Designing an antibody Fv against a bacterial DUF3781 domain-containing protein

The surface this antibody covers on the DUF3781 domain-containing protein takes in the start of the chain, a short helix, and strands that mix hydrophobic and polar side chains, edged by loops.

Target sequence: MNADHELLKNLDRLHTTELGIKRIKRNLSLDTDNVVDWCKTEINSANAVIIRNGKNWYVNVDNCIITINAYSYTIITAHKEN

Starting antibody: VH: EVQLQESGPSLVKPSQTLSLTCSVTGDSISGTIQSWIRKFPGNKLEYMGYIFSPEIIYYHPSLKSRISITRDTSKNQYYLQLNSVTTEDTATYYCASGLWTVWGAGTTVTVSS VL: DIVLTQSPATLSVTPGDSVSLSCRASQSISGSLHWYQQKSHESPRLLIKYASTRISGIPSRFSGSGSGTDFTLSINSVETEDFGMYFCQQDYSNPYTFGGGTKLEIK

Backbone model:
Amino acid sequence: MNADHELLKNLDRLHTTELGIKRIKRNLSLDTDNVVDWCKTEINSANAVIIRNGKNWYVNVDNCIITINAYSYTIITAHKEN
Amino acid sequence: EVQLQESGPSLVKPSQTLSLTCSVTGDSISGTIQSWIRKFPGNKLEYMGYIFSPEIIYYHPSLKSRISITRDTSKNQYYLQLNSVTTEDTATYYCASGLWTVWGAGTTVTVSS
Amino acid sequence: DIVLTQSPATLSVTPGDSVSLSCRASQSISGSLHWYQQKSHESPRLLIKYASTRISGIPSRFSGSGSGTDFTLSINSVETEDFGMYFCQQDYSNPYTFGGGTKLEIK
Repeated sequence: MNADHELLKNLDRLHTTELGIKRIKRNLSLDTDNVVDWCKTEINSANAVIIRNGKNWYVNVDNCIITINAYSYTIITAHKEN
Repeated sequence: EVQLQESGPSLVKPSQTLSLTCSVTGDSISGTIQSWIRKFPGNKLEYMGYIFSPEIIYYHPSLKSRISITRDTSKNQYYLQLNSVTTEDTATYYCASGLWTVWGAGTTVTVSS
Repeated sequence: DIVLTQSPATLSVTPGDSVSLSCRASQSISGSLHWYQQKSHESPRLLIKYASTRISGIPSRFSGSGSGTDFTLSINSVETEDFGMYFCQQDYSNPYTFGGGTKLEIK
């Protein structure tokens, strides 16, 4: 299952900016600055649902939405879905 | 076991609004993708659009001026509204969930005077 | 929009024949290609996801291959229950699109 999706095959390419780290940590109330590894773990979860919309992948997992640019593999943001 | 069922009118007049409901049992509609797909006479399938979250909704460009997809998580239902229908909207309408692994049985809607 | 072209439009076979159905994308969709079967008076059934991953419960006579632009669904030794419409679908890019279908019918 996981090995077949383009995003899942390329999780090692994920990265974000310093502003992205601050935004994701704040939005999700994370205790770690290693937000990229946190996102990789969530995206690789069995209950993650990944869709492509425009230039981005959107991942819904554990009541969170993670937004990733599908060309650069930049994690743009993540936030809780209310 | 997840099940989906479409409901709504089987006959709609031109210029009216088509409204369909997808009722979902066996799992919550939160946390996954909820889609509407239609099949025209002649076996052509069109992916009409989806709702993934309150902020992430997609509509096929040819329909975007007339289509609305919404959901009510408390009722575990989601909805299709298609305005200003014509005979070209005659089709079998399907709801589908979870990356299209579960489909409803489909409901045939005829647009005719 | 990504156009998926399926061929042939109709394939008439005798049970026991092995067949291949083609789906060709107008641009690369990597492996984001899915195959469905739809029998008369039924809803579509997902057979293969991501070009080659068979869905649980789908008979092993069904297999999928391909990547990029050229994709194939193979049915080894067709059974009478296999006739119906077969569609490919991509979710690589919006709008998500379906192929025009291949009708598999018993000769």

Every structure and binding effect here is a computed prediction, not an experimental finding. Numbering is sequential along each chain. Antibody residues are marked VH or VL, and unmarked residues are the target's. Each design is made from and compared with the current lead, initially the starting antibody.

Q: What happens when VH Gly31 changes to Glu?

A: Predicted affinity is lower. The glycine grazes the target's Val49 and Asn60, so there may be little room for a long side chain. The mutant cannot be placed reliably on the target, leaving its contacts unknown.

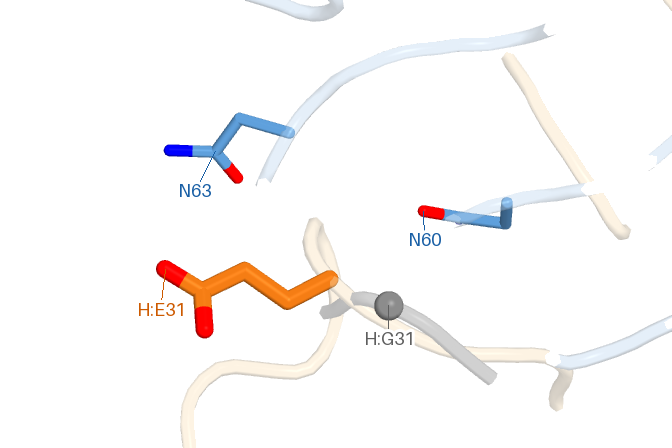
VH Gly31 to Glu near target Asn60 and Asn63, with the old side chain gray, the new one orange and target residues blue. Dashes in these pictures mark polar contacts in a single prediction; the text goes by what most predictions agree on, which may be fewer bonds.

Q: How about VH Ile56 to Asn with VH Tyr58 to Phe?

A: Predicted binding is greatly reduced. The isoleucine rests against the target's Tyr58, while VH Tyr58 only brushes Asn53. No dependable structure emerges, but making a hydrophobic contact polar is a plausible cost.

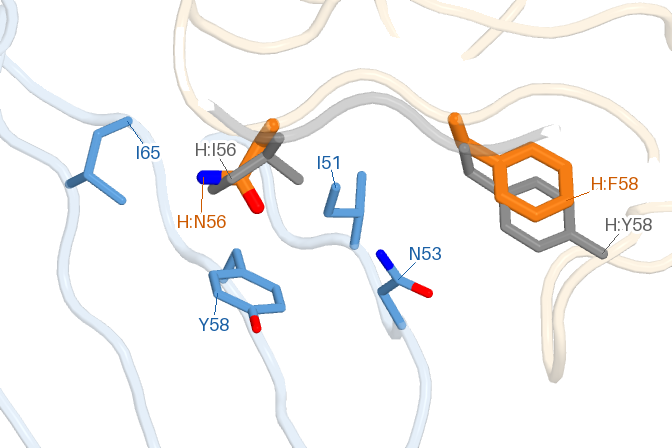
VH Ile56 to Asn and VH Tyr58 to Phe, with target Ile51, Asn53 and Tyr58.

Q: Suppose we combine VH Phe52 to Tyr, VH Tyr58 to His, VL Ser93 to Ile and VL Tyr96 to Phe?

A: This comes out far behind in the prediction, its placement uncertain. VH Phe52 lies across Val49, Ile51 and Tyr58 through Asn60, where an added hydroxyl may fit poorly. VL Tyr96, which hydrogen-bonds to the Arg52 backbone, loses its hydroxyl. Neither effect is isolated.

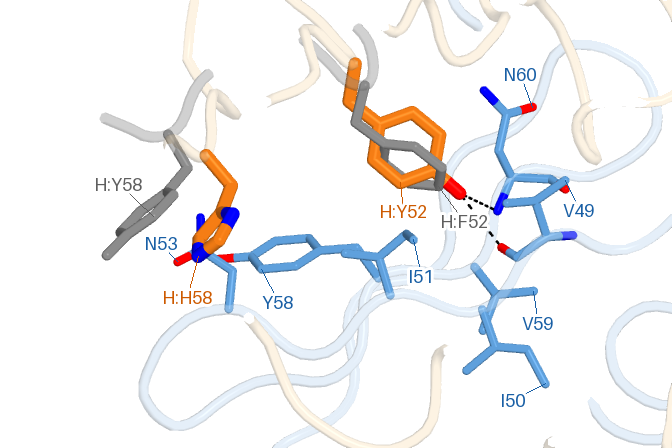
VH Phe52 to Tyr and VH Tyr58 to His, with target Val49, Ile51, Asn53 and Tyr58.

Q: What does VL Tyr96 to His do alone?

A: It is predicted to be harmful. The shorter histidine may not reach the Arg52 backbone, though the new complex is too uncertain to tell.

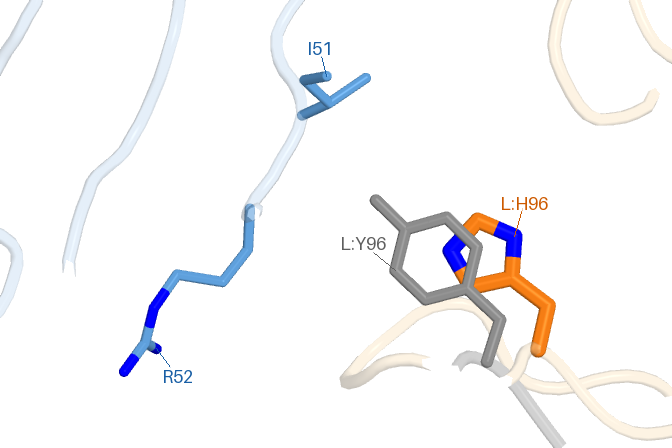
VL Tyr96 to His beside target Ile51 and Arg52.

Q: And VH Ser53 to Leu?

A: Predicted affinity is much lower. The serine only skims Ile65 and Glu81, and the mutant has no clear placement, so the contacts do not explain why leucine suits this lead so poorly.

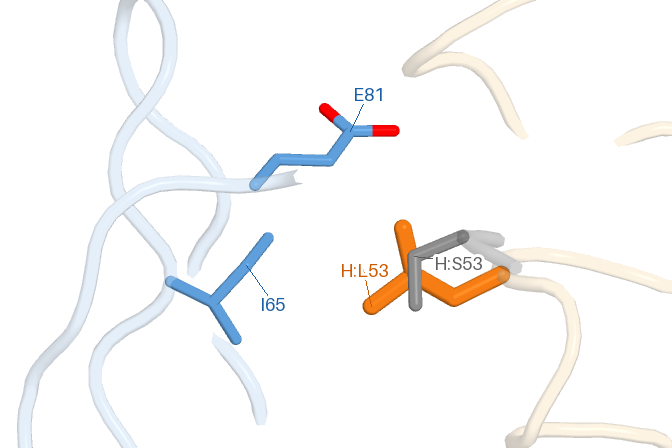
VH Ser53 to Leu beside target Ile65 and Glu81.

Q: What follows from VH Tyr50 to Asn?

A: Predicted binding is sharply reduced, with no trustworthy arrangement. The tyrosine leans on Ile51, a hydrophobic surface that a small amide probably cannot cover as well.

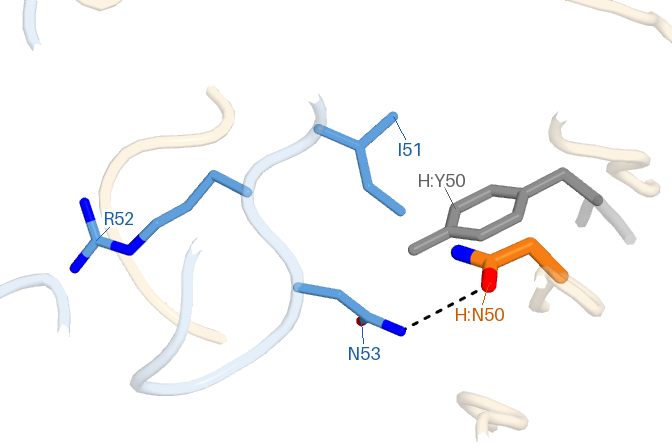
VH Tyr50 to Asn near target Ile51, Arg52 and Asn53.

Q: How does VL Ser30 to Asp fare?

A: It comes out ahead in the prediction and becomes the current lead. A hydrogen bond to Glu6 gives way to two negative charges close together. These would normally repel, so the contacts leave the gain unexplained.

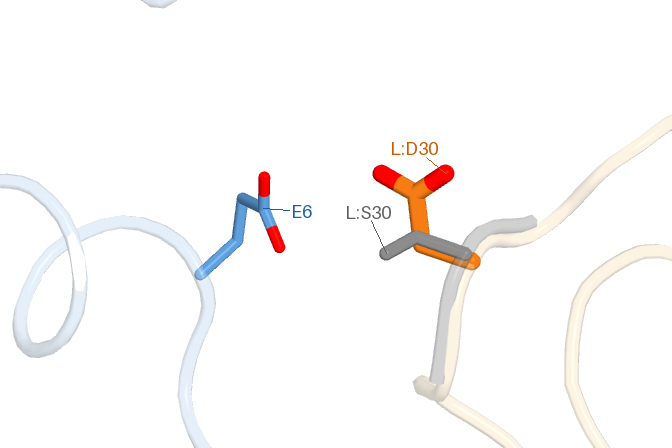
VL Ser30 to Asp beside target Glu6.

Q: What about VH Gly31 to Tyr with VL Tyr92 to His?

A: Predicted affinity is lower. The new tyrosine finds no lasting partner, whereas glycine lightly met Val49, Asn60 and Glu81. Histidine grazes Arg52 just as VL Tyr92 did, so neither mutation adds a contact.

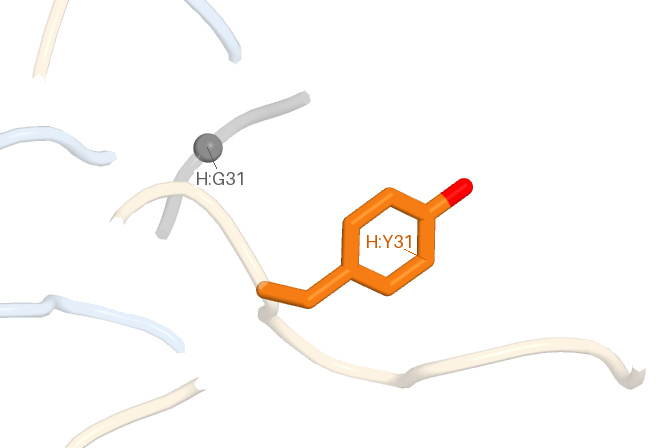
VH Gly31 to Tyr, with the old binder laid onto the new pose and no target residue near enough to draw.

Q: Where does VH Phe52 to Tyr with VH Ile57 to His take us?

A: The pair is predicted to be very harmful, and its binding geometry is unresolved. VH Ile57 scarcely reaches Asn53, so suspicion falls again on adding a hydroxyl to the closely surrounded VH Phe52, without proof.

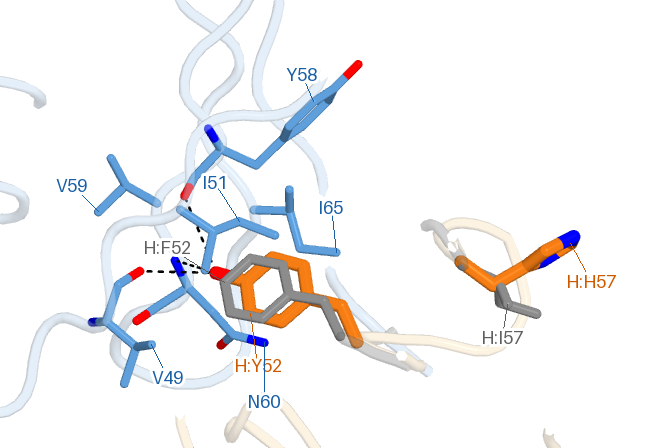
VH Phe52 to Tyr and VH Ile57 to His, with target Val49, Ile51, Tyr58 and Asn60.

Q: What if we make VH Thr32 to Val, VH Phe52 to Pro, VL Asp30 to Glu and VL Tyr50 to Phe?

A: Predicted binding is greatly reduced. Proline removes the aromatic ring lying on the strands and may bend the loop, while VL Tyr50 had rested on Asn2, Asp4 and His5. Without a reliable complex, the causes stay entangled.

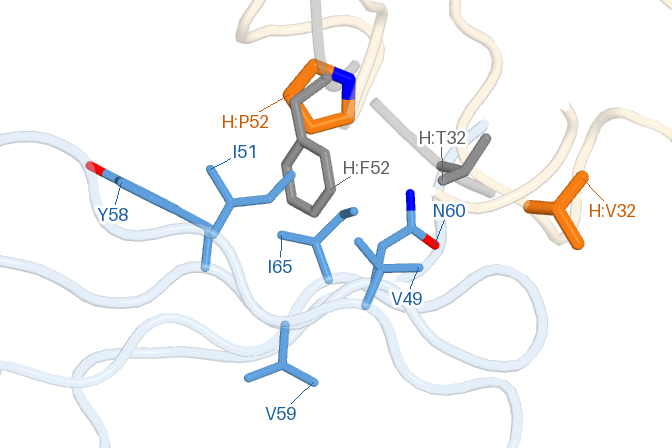
VH Phe52 to Pro and VH Thr32 to Val, with target Val49, Ile51, Tyr58 and Asn60.

Q: And VH Glu55 to Tyr, VH Tyr58 to Leu, VH Leu99 to Ile and VL Tyr92 to Phe?

A: The design falls far behind in the prediction, with no settled placement. Of the four original residues, only VH Leu99 makes substantial contact, with Val49. Isoleucine's different branching might disturb that fit, but the others could contribute.

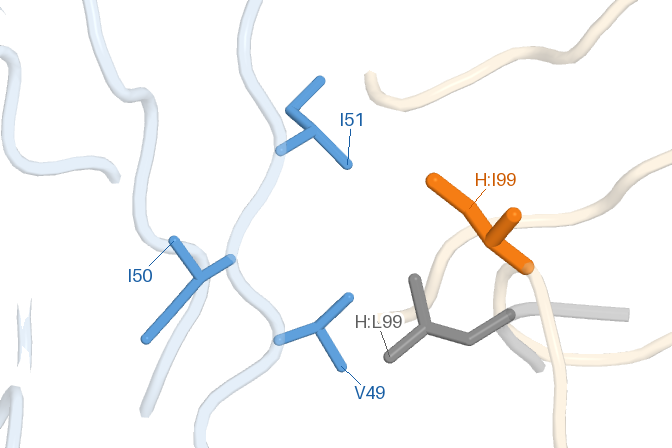
VH Leu99 to Ile near target Val49, Ile50 and Ile51.

Q: What comes of VH Phe52 to Met, VH Tyr58 to Phe, VL Tyr50 to Phe and VL Asn94 to Gly?

A: Predicted affinity is lower. The antibody shifts, with methionine lying against Ile51, Tyr58, Asn60 and Ile65, and VH Phe58 still brushing Asn53. VL Phe50 keeps only Asn2, glycine gives up hydrogen bonds to Arg52 and Asn53, and VL Thr53 and VL Tyr96 lose theirs too. These losses may outweigh new backbone bonds from VH Gly31 to Asn60 and Glu81.

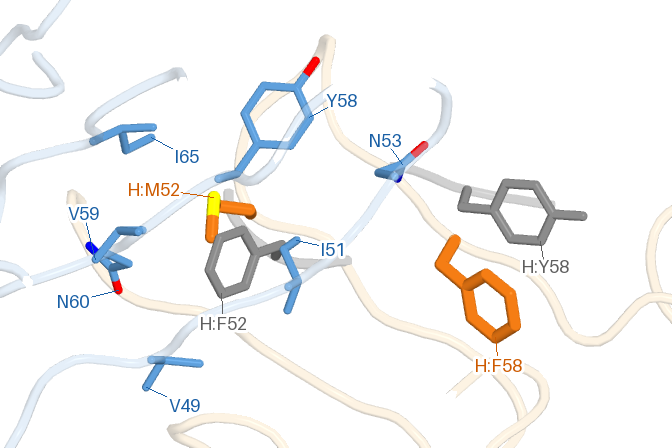
VH Phe52 to Met and VH Tyr58 to Phe, with target Ile51, Asn53, Tyr58, Asn60 and Ile65.

Q: How about VH Ile57 to Leu with VL Asn94 to Gln?

A: Predicted binding is much reduced. VH Ile57 is peripheral, but VL Asn94 hydrogen-bonds to Asn53 and the Arg52 backbone. An extra carbon could misalign that amide, although the new contacts cannot be read reliably.

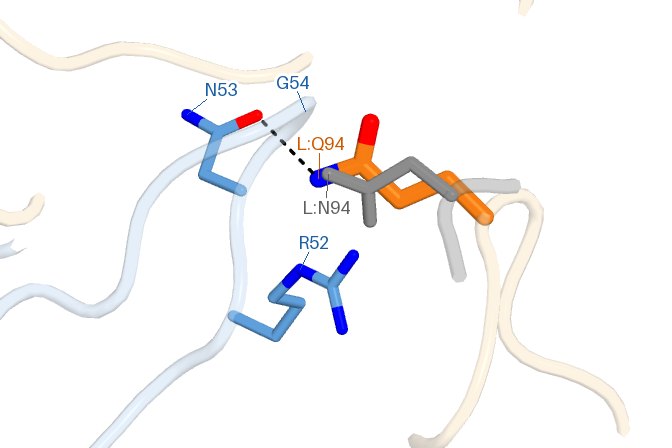
VL Asn94 to Gln near target Arg52, Asn53 and Gly54.

Q: What do VH Gly31 to Met and VH Leu99 to Arg do together?

A: They are predicted to be harmful. Methionine reaches Asn63, and arginine keeps the Val49 contact while bringing charge to a hydrophobic spot. Despite some gains nearby, the VH Arg71 salt bridge to Glu81 and the VL Thr53 bond to Asp4 disappear, which may contribute.

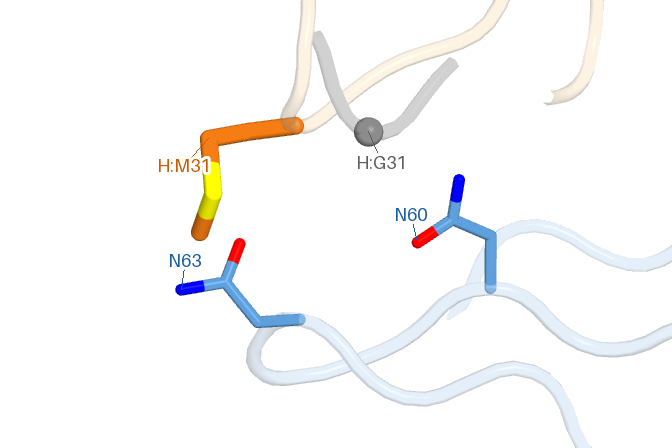
VH Gly31 to Met near target Asn60 and Asn63.

Q: Suppose we pair VH Tyr50 to Ile with VL Asp91 to Gln?

A: Predicted affinity is far lower, and the complex is ill defined. VL Asp91 only grazes Arg52. As with asparagine earlier, losing the VH Tyr50 ring over Ile51 may be the cost, even with a hydrophobic replacement.

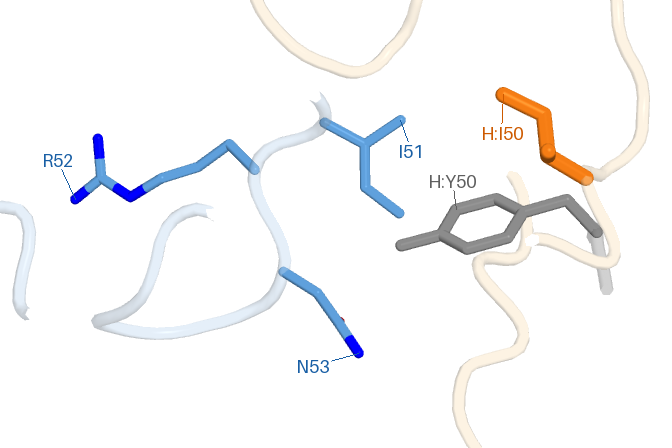
VH Tyr50 to Ile near target Ile51, Arg52 and Asn53.

Q: What about VH Tyr50 to Phe, VH Phe52 to Val, VH Ile56 to Val and VH Ile57 to Pro?

A: This set is predicted to be very harmful and yields no credible placement. The valines offer less surface to Val49, Ile51, Tyr58 and Asn60, and proline may reshape the loop, but no single mutation can be blamed.

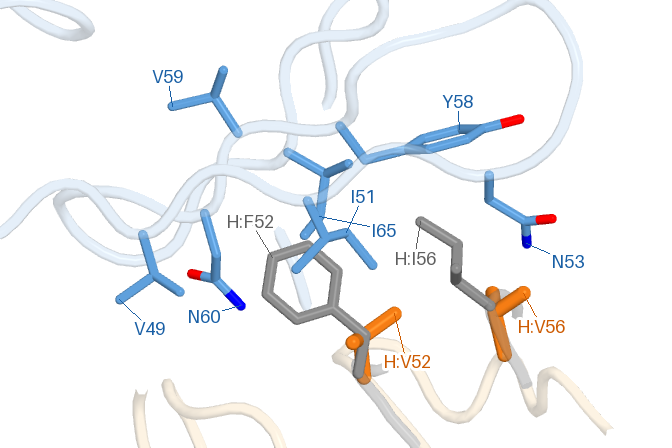
VH Phe52 to Val and VH Ile56 to Val, laid onto the earlier design's pose, with target Val49, Ile51, Tyr58 and Asn60.

Q: How do VH Ile56 to Met and VL Asp91 to Ser fare?

A: Predicted binding is greatly improved, and this becomes the current lead. Methionine keeps the target's Tyr58 and adds Asn53. Serine trades a faint Arg52 contact for hydrogen bonds to Asp4 and, through its backbone, Asn2. Removing a negative charge plausibly eases the approach to Asp4, though neither mutation is tested alone.

The antibody also shifts. VH Gly31 bonds to Asn60, VH Ile33 meets Val49, VH Phe52 exchanges Val49 and Tyr58 for Ile65, and VH Arg71 loses its salt bridge.

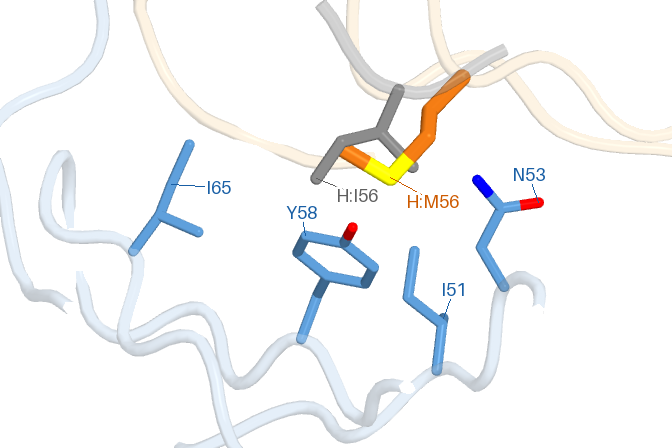
VH Ile56 to Met with target Ile51, Asn53, Tyr58 and Ile65.

Q: What happens with VH Thr32 to Asn, VH Ser53 to Leu, VL Ile55 to Met and VL Ser93 to Asn?

A: Predicted affinity is higher, and all four are kept. VH Leu53 nestles against Ile65 and Glu81, where serine had no steady partner. VL Asn93 turns a faint touch on Met1 into close contact and a hydrogen bond to its backbone. VH Asn32 still skims Asn60 and Asp62, and VL Met55 just reaches Ala46. The same leucine was predicted to be very harmful earlier, so the shifted antibody or the accompanying mutations may make room for it.

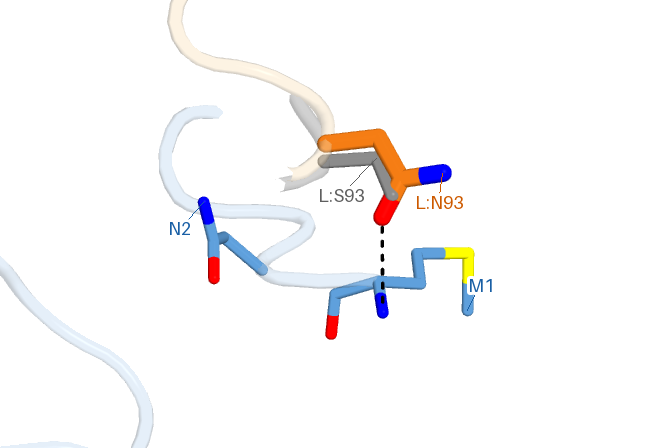
VL Ser93 to Asn beside target Met1 and Asn2.

This design is the overall best, far ahead of the start in the prediction. It carries Asn32, Leu53 and Met56 in VH, and Asp30, Met55, Ser91 and Asn93 in VL.

Final antibody: VH: EVQLQESGPSLVKPSQTLSLTCSVTGDSISGNIQSWIRKFPGNKLEYMGYIFLPEMIYYHPSLKSRISITRDTSKNQYYLQLNSVTTEDTATYYCASGLWTVWGAGTTVTVSS VL: DIVLTQSPATLSVTPGDSVSLSCRASQSIDGSLHWYQQKSHESPRLLIKYASTRMSGIPSRFSGSGSGTDFTLSINSVETEDFGMYFCQQSYNNPYTFGGGTKLEIK

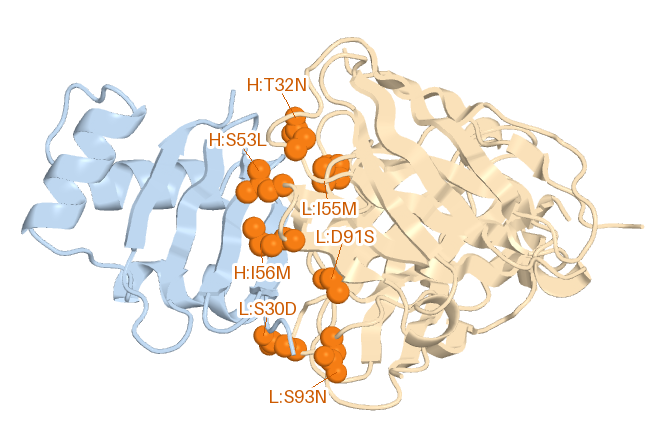
The final complex, target pale blue and antibody pale orange, with side chains that differ from the start as orange spheres.

What, then, does this target want? Over its strands, the predictions favor hydrophobic cover: aromatic VH Tyr50 and VH Phe52 on Ile51, aliphatic VH Ile33 and VH Leu99 on Val49 and Ile51, and flexible VH Met56 across Asn53 and Tyr58. VH Leu53 adds cover on Ile65, but its value depends on context.

Near the target's N-terminus, they favor hydrogen-bonding groups. VL Ser32, VL Tyr50 and VL Ser91 engage Asp4, while VL Tyr92, VL Asn93 and VL Asn94 hold Met1 through Ala3. VL Asp30 ends in a salt bridge with Lys9, though still near Glu6.

The predictions disfavor designs that enlarge VH Gly31, remove the VH Tyr50 ring, replace VH Phe52 or make the hydrophobic contacts polar. Much of that evidence comes from combined mutations, and it is worth retesting whenever the antibody shifts on its target.